# Editing a nanobody against a DUF2750 domain protein

The target was a DUF2750 domain-containing protein from Saccharospirillaceae.

Target sequence: MTNPMTADEQQAIVQLSAEERFEYFLEQAVATGCVWTLRGDDGGVLMSAEGKECMPVWPSEAFAATWAVDDWADCAPFMIDLDAWMQRWLPGMQTDGLSVVVFPDDAEEGLVLRPKELKKAMQETQQG

Starting nanobody, numbered sequentially along the chain: QVQLVESGGGPVEAGGSLRLSCAASGRILIMYLLAWFRQAPGKEREFLSVLDPFLGDTSIADSVKGRFTMSRDPAKITVYLQMNGLKPEDTAVYYCAAGLMESDELSITESEVRDWGQGTQVTVSS

The predicted pose of the binder on its target:
Amino acid sequence: MTNPMTADEQQAIVQLSAEERFEYFLEQAVATGCVWTLRGDDGGVLMSAEGKECMPVWPSEAFAATWAVDDWADCAPFMIDLDAWMQRWLPGMQTDGLSVVVFPDDAEEGLVLRPKELKKAMQETQQG
Amino acid sequence: QVQLVESGGGPVEAGGSLRLSCAASGRILIMYLLAWFRQAPGKEREFLSVLDPFLGDTSIADSVKGRFTMSRDPAKITVYLQMNGLKPEDTAVYYCAAGLMESDELSITESEVRDWGQGTQVTVSS
Repeated sequence: MTNPMTADEQQAIVQLSAEERFEYFLEQAVATGCVWTLRGDDGGVLMSAEGKECMPVWPSEAFAATWAVDDWADCAPFMIDLDAWMQRWLPGMQTDGLSVVVFPDDAEEGLVLRPKELKKAMQETQQG
Repeated sequence: QVQLVESGGGPVEAGGSLRLSCAASGRILIMYLLAWFRQAPGKEREFLSVLDPFLGDTSIADSVKGRFTMSRDPAKITVYLQMNGLKPEDTAVYYCAAGLMESDELSITESEVRDWGQGTQVTVSS
């Protein structure tokens, strides 16, 4: 039986530290086989973090959707299959000098990783 | 908005080659695709190829596979269509196009195109 996560459960996860949200993201992305980001009318959403242009990622559609408000009201969650993420997106982002901000919280804070670093962490998670 | 400028069209003899260029200006964000379409007189616009200028992947229509190749200049947002073994039936206006990725598949339909170039004429004489 699969129960949807309650609002209280979602809020508890959002309140975790950046490192704890990162670990949650890794586990969920591997378990579900996908990652979530946001796409607007002009393309994928990018955030400034640590002086870098970053693609935000979330562990579920629901977490990504909470960001489709205010300046991003025209955006929607966009699913990327884990194989595509690992084989096309992360290498391409590395080449273009983009970083990833993982599961940013309400203050737009989260761990910022280079695509190679994130790929390595996700590969390690896939292997247990 | 993205502005697209095609170049490289013109007359060519059957069996010949041409290289079309499409220079994009404006901000190309991730998930934006660049594509080539063509329209021969009296026919509907035909998809030829698509490229993700950010990730570098390409896909090409079966009808021109083996003769046409799409590529990019990684230093600029410029994409190319290399056309070899040209035939009179390749005579058309060739359009550069841009639009948003609708899924993580490398594909774009005419209705998904947001920005069209003005087109460049290719005329293949027999």

All structures and binding effects described here were computed, not measured.

## 1. Leu29Asn

The Leu29Asn mutant was predicted to bind more strongly than its parent, the best design so far. In CDR1, leucine had rested against the target's loop residue Asp42, whereas asparagine hydrogen-bonded to that residue's backbone. A polar side chain probably suited this acidic loop better, and the mutant became the new parent.

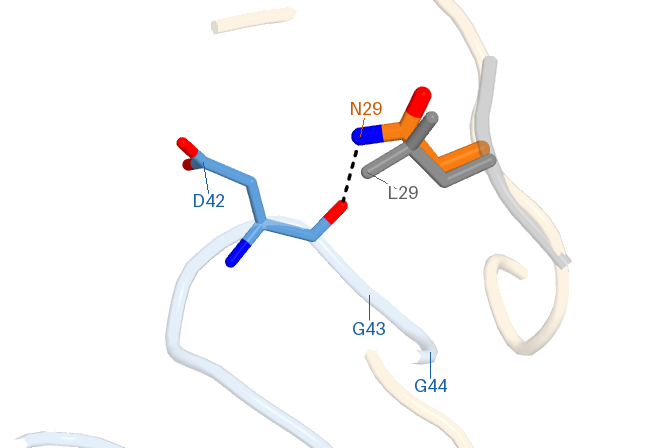
Leu29Asn beside target Asp42, Gly43 and Gly44, with the old side chain gray, the new one orange and target residues blue. Here and below, any dashes link polar atoms that lie close in one sampled model; the text counts only contacts that most of the models share.

## 2. Leu55Asn

The modeled complex suggested that Leu55Asn greatly loosened binding. This CDR2 leucine had packed against Trp89 and Gly92 on a target helix. Asparagine only grazed target Arg88, and binder Ile30 lost contact with target Leu46. A polar amide was probably a poor substitute for leucine's fit on this nonpolar patch, and the parent was kept.

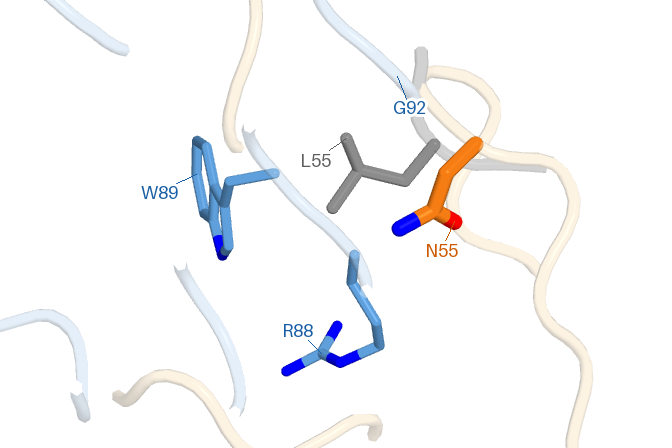
Leu55Asn near target Arg88, Trp89 and Gly92.

## 3. Met31Gly

Relative to the parent, Met31Gly made the predicted interaction much weaker. The CDR1 methionine had lain against target Arg39, Gly43, Gly44, Phe78 and Trp89, linking strands, loop and helix. The mutant could not be placed reliably on the target, but removing the side chain presumably left this central site empty. The edit was discarded.

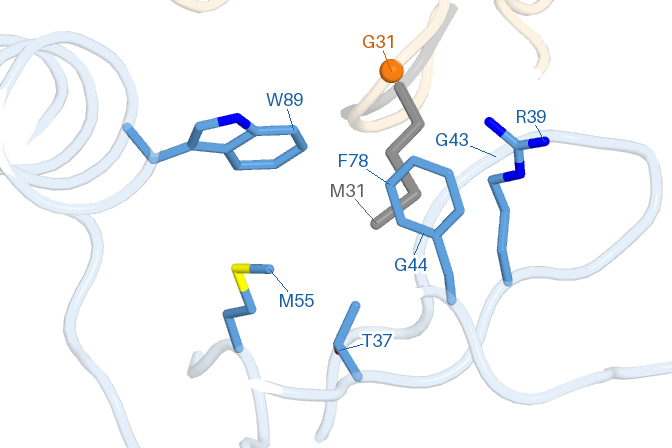
Met31Gly among target Arg39, Gly43, Gly44, Phe78 and Trp89.

## 4. Asp104Gly

Asp104Gly outperformed the parent by a wide margin in predicted binding. The CDR3 aspartate had touched target Ile80 and hydrogen-bonded to the backbone of target Asp81, but this held two negative charges close together. Glycine gave up those contacts, kept a backbone hydrogen bond to target Arg88 and added one to Trp89.

Elsewhere, binder Leu55 gained contact with target Met93 and binder Leu106 with target Arg88, while binder Phe54 left target Asp96. Relief of charge repulsion and a more adaptable backbone could both have helped. The mutant became the parent, now carrying Leu29Asn/Asp104Gly.

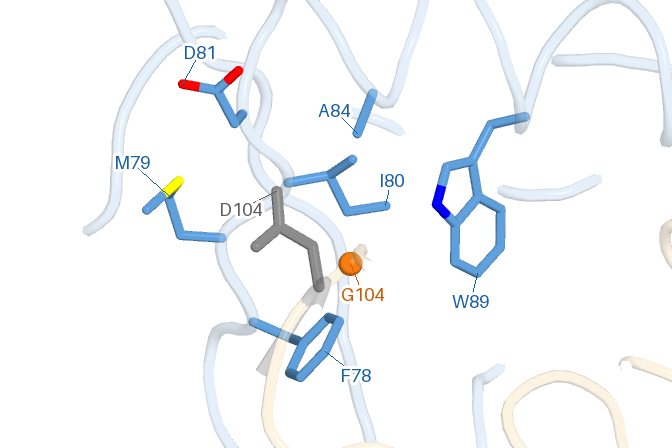
Asp104Gly near target Ile80, Asp81, Ala84 and Trp89.

## 5. Asn29Ser

In the model, Asn29Ser seemed to bind about as strongly as the parent. Serine lost asparagine's packing against target Asp42 but preserved the hydrogen bond to its backbone. That bond therefore appeared to matter more than side-chain bulk. With no clear gain, asparagine was retained.

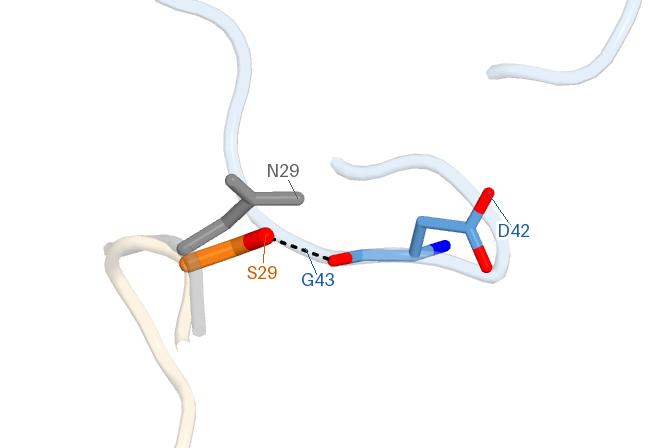
Asn29Ser beside target Asp42 and Gly43.

## 6. Met31Ile

Modeling indicated that Met31Ile loosened binding considerably. Isoleucine touched the same target residues as methionine (Arg39, Gly44, Phe78 and Trp89), but its neighbors rearranged. Binder Asn29 moved its hydrogen bond from the backbone of target Asp42 to that of Gly44, and binder Ile30 exchanged target Trp89 for Met55. The shorter, branched side chain may have fitted only at the expense of the surrounding CDR1 loop, so hydrophobicity alone seemed insufficient. Methionine stayed.

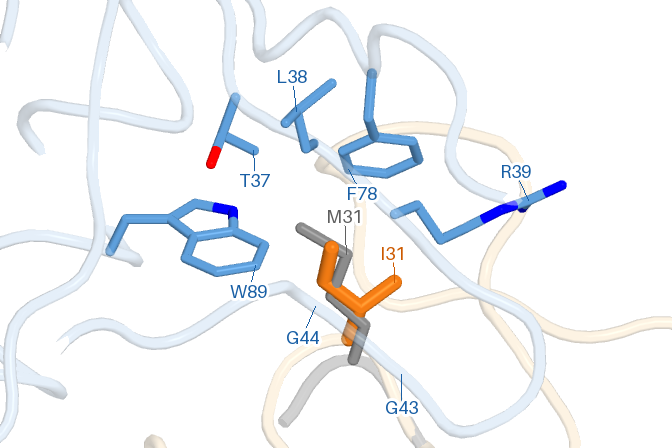
Met31Ile among target Arg39, Gly44, Phe78 and Trp89.

## 7. Met31Trp

Compared with the parent, Met31Trp made the computed interaction far weaker. Tryptophan retained methionine's partners and also reached target Thr37 and Gly43, but the binder shifted on the target. Binder Asn29 and Ile30 lost their hydrogen bonds to target Asp42 and Gly44, and Ile30 instead met Arg88, Gly92 and Asp96 on the target's helical surface. The bulky ring apparently pushed CDR1 off the target loop, and the new contacts did not compensate. The edit was dropped.

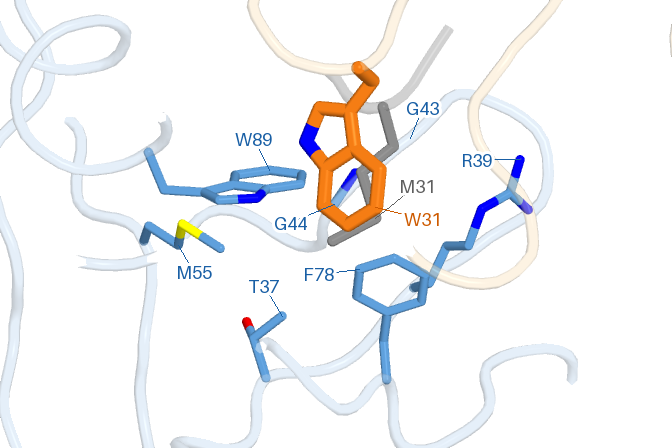
Met31Trp among target Thr37, Arg39, Gly43, Gly44, Phe78 and Trp89.

## 8. Leu106Tyr

Leu106Tyr fell far short of the parent in predicted binding. This CDR3 leucine had packed against target Arg88, whose side chain offers a nonpolar stretch below its charged tip. The mutant's position on the target was uncertain, leaving a poor fit of the larger ring as only a possible explanation. Leucine was kept.

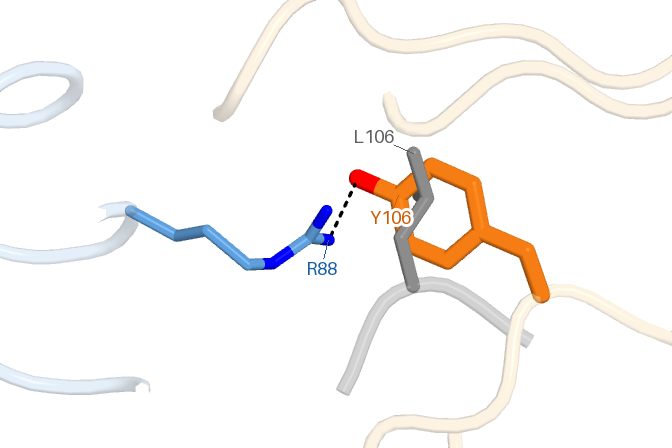
Leu106Tyr beside target Arg88.

## 9. Leu100Gly

The Leu100Gly mutant was expected to bind much less strongly than the parent. In CDR3, leucine had only skimmed the target from Arg39 to Gly43, and glycine kept just a faint contact with Arg39. Binder Met31 gained target Thr37, while binder Tyr32 lost target Asp42. These light contacts hardly explained so large an effect, although leucine may have supported the neighboring binder loops. The parent remained unchanged.

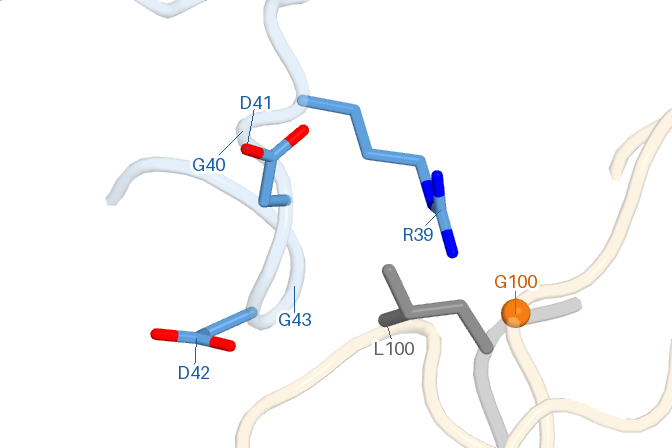
Leu100Gly alongside target Arg39, Gly40, Asp41, Asp42 and Gly43.

## 10. Leu55Ser

According to the model, Leu55Ser sharply loosened binding. Leucine in the current parent covered target Arg88, Trp89, Gly92 and Met93, whereas the mutant yielded no dependable binding arrangement. Small, polar serine probably could not cover this helical patch, in keeping with the asparagine result. The edit was not carried forward.

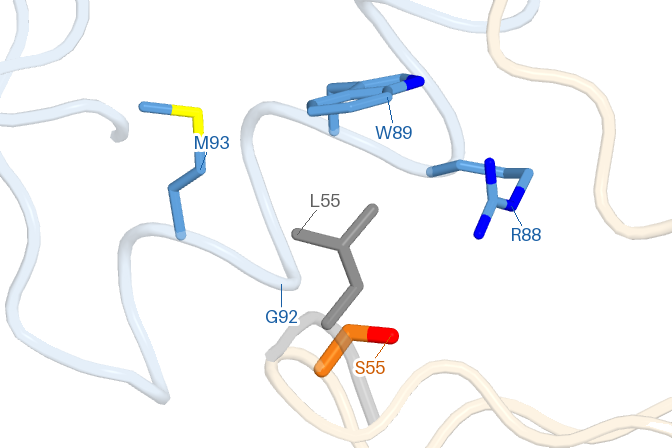
Leu55Ser, with the mutant overlaid on the parent's pose, near target Arg88, Trp89, Gly92 and Met93.

## 11. Tyr32His

Relative to the parent, Tyr32His weakened the predicted interaction greatly. The CDR1 tyrosine had leaned on target Asp42, and the model could not settle on a placement for the mutant. One contact offered little explanation, though the smaller, more polar ring might have braced CDR1 less well. Tyrosine was retained.

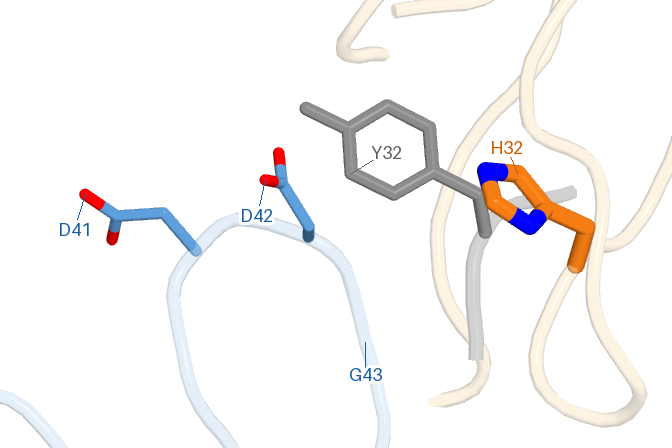
Tyr32His beside target Asp41, Asp42 and Gly43.

## 12. Met31Gln

Met31Gln underperformed the parent badly in computed binding, and no reliable complex emerged. Glutamine resembles methionine in length and flexibility, but would have brought a polar amide to the site lined by target Phe78 and Trp89. Together, the four replacements suggested that position 31 needed a side chain that was at once long, slender and nonpolar. Methionine again stayed.

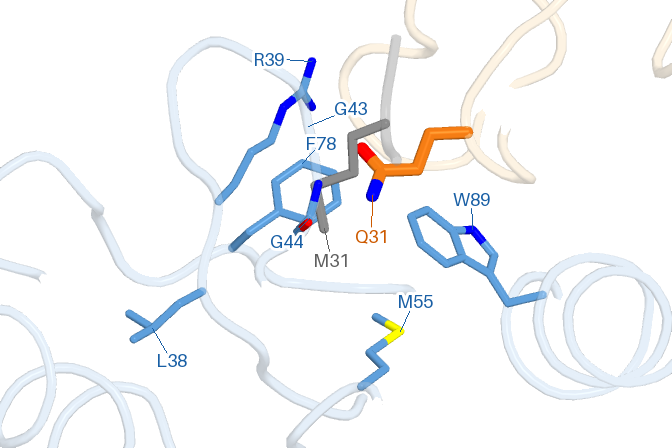
Met31Gln among target Arg39, Gly44, Phe78 and Trp89.

## 13. Ser103Gln

The Ser103Gln mutant appeared in the calculations to bind far less strongly than the parent. At this CDR3 position, both serine and glutamine merely brushed target Phe78, so the contacts did not account for the loss. The edit was set aside.

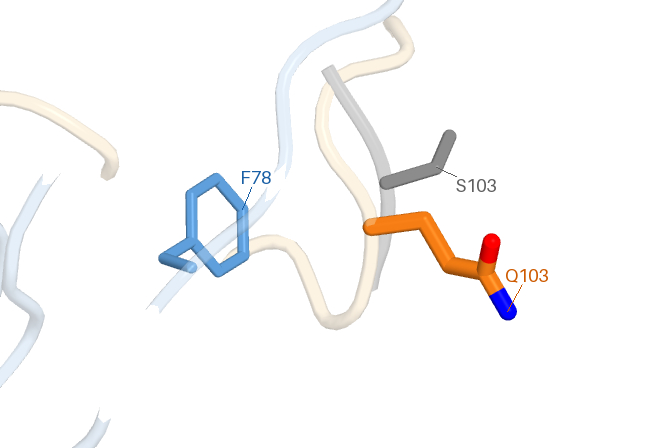
Ser103Gln near target Phe78.

## 14. Asp57Asn

The modeled complex pointed to much looser binding for Asp57Asn. The CDR2 aspartate had packed against target Arg88 and formed a salt bridge with it, whereas neutral asparagine held no lasting target contact. Binder Asn29 and Ile30 also lost their hydrogen bonds to the target loop, with Ile30 moving to target Arg88 and Gly92 and binder Met31 gaining target Gly43. Because the two side chains are nearly the same shape, the charge probably helped hold the whole binder in place. Aspartate was kept.

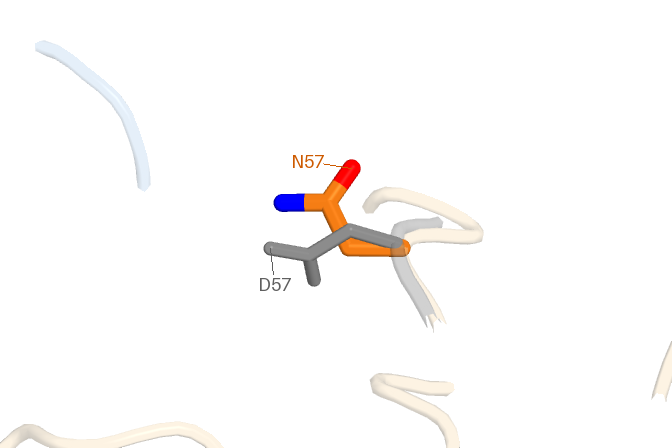
Asp57Asn, with the parent overlaid on the mutant's pose and no target residue near enough to draw.

## 15. Leu55Ile

Against the parent, Leu55Ile made the predicted interaction substantially weaker. Leucine's packing on target Arg88, Trp89, Gly92 and Met93 gave way to a complex too uncertain to interpret. Isoleucine is just as large and nonpolar but branches closer to the backbone. With the asparagine and serine results, this implied that the site required leucine's shape as well as its hydrophobicity. The parent stood.

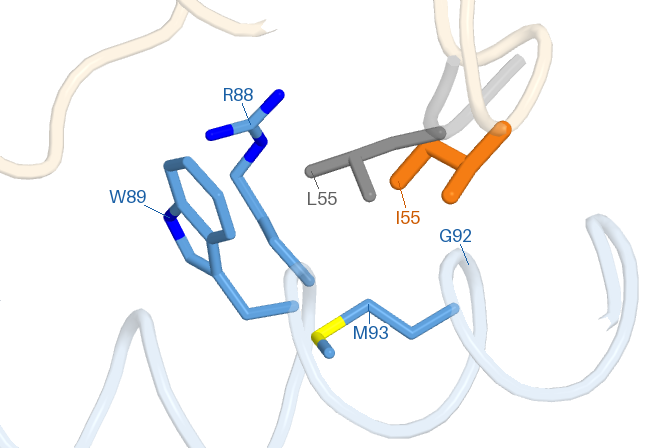
Leu55Ile, with the mutant overlaid on the parent's pose, near target Arg88, Trp89, Gly92 and Met93.

## 16. Ile30Phe

Ile30Phe surpassed the parent in predicted binding. The CDR1 isoleucine had packed on target Gly44, Leu46 and Trp89, with a backbone-to-backbone hydrogen bond to Gly44. Phenylalanine preserved all of these and extended to target Met55 and Leu98. Binder Lys76, in the framework, also gained a salt bridge with target Asp96. The ring probably filled spare hydrophobic space without displacing CDR1, and the edit was adopted.

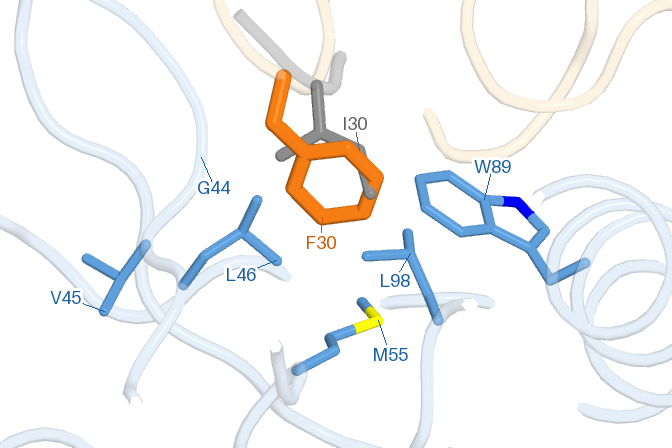
Ile30Phe among target Gly44, Leu46, Met55, Trp89 and Leu98.

## What the predictions favored

The best design was Leu29Asn/Ile30Phe/Asp104Gly. It was predicted to bind far more strongly than the starting nanobody, with a confidently modeled interface.

Final sequence: QVQLVESGGGPVEAGGSLRLSCAASGRINFMYLLAWFRQAPGKEREFLSVLDPFLGDTSIADSVKGRFTMSRDPAKITVYLQMNGLKPEDTAVYYCAAGLMESGELSITESEVRDWGQGTQVTVSS

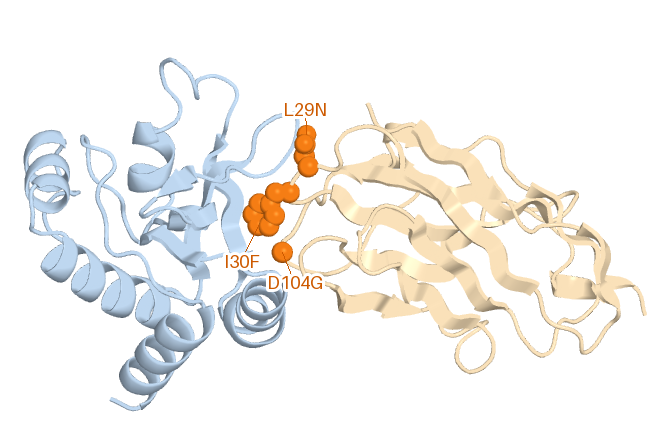
The final complex, with the target pale blue, the binder pale orange and side chains that differ from the start as orange spheres.

The predictions favored a hydrophobic center built around target Trp89, with phenylalanine at binder position 30, methionine at 31 and leucine at 55. Position 30 rewarded extra bulk, whereas 31 and 55 tolerated none of the replacements tried, even nonpolar ones.

Around this center, the models favored a small polar residue at binder position 29, either asparagine or serine, to bond with the backbone of target Asp42. They also preferred a negative charge at 57 facing target Arg88, and glycine over aspartate at 104 near target Asp81. Binder Tyr32, Leu100, Ser103 and Leu106 were best left alone despite their modest contacts. Further contacts, never tested by edits, included binder Met101 packing on target Phe78 and Trp89, and salt bridges from binder Asp52 to target Arg88 and from binder Glu102 to target Arg39.

The changes to avoid, by these predictions, were polar or ill-fitting side chains at 31 and 55, loss of the charge at 57, an acidic side chain at 104, and any edit that pulled CDR1 away from the target's Asp42–Gly44 loop.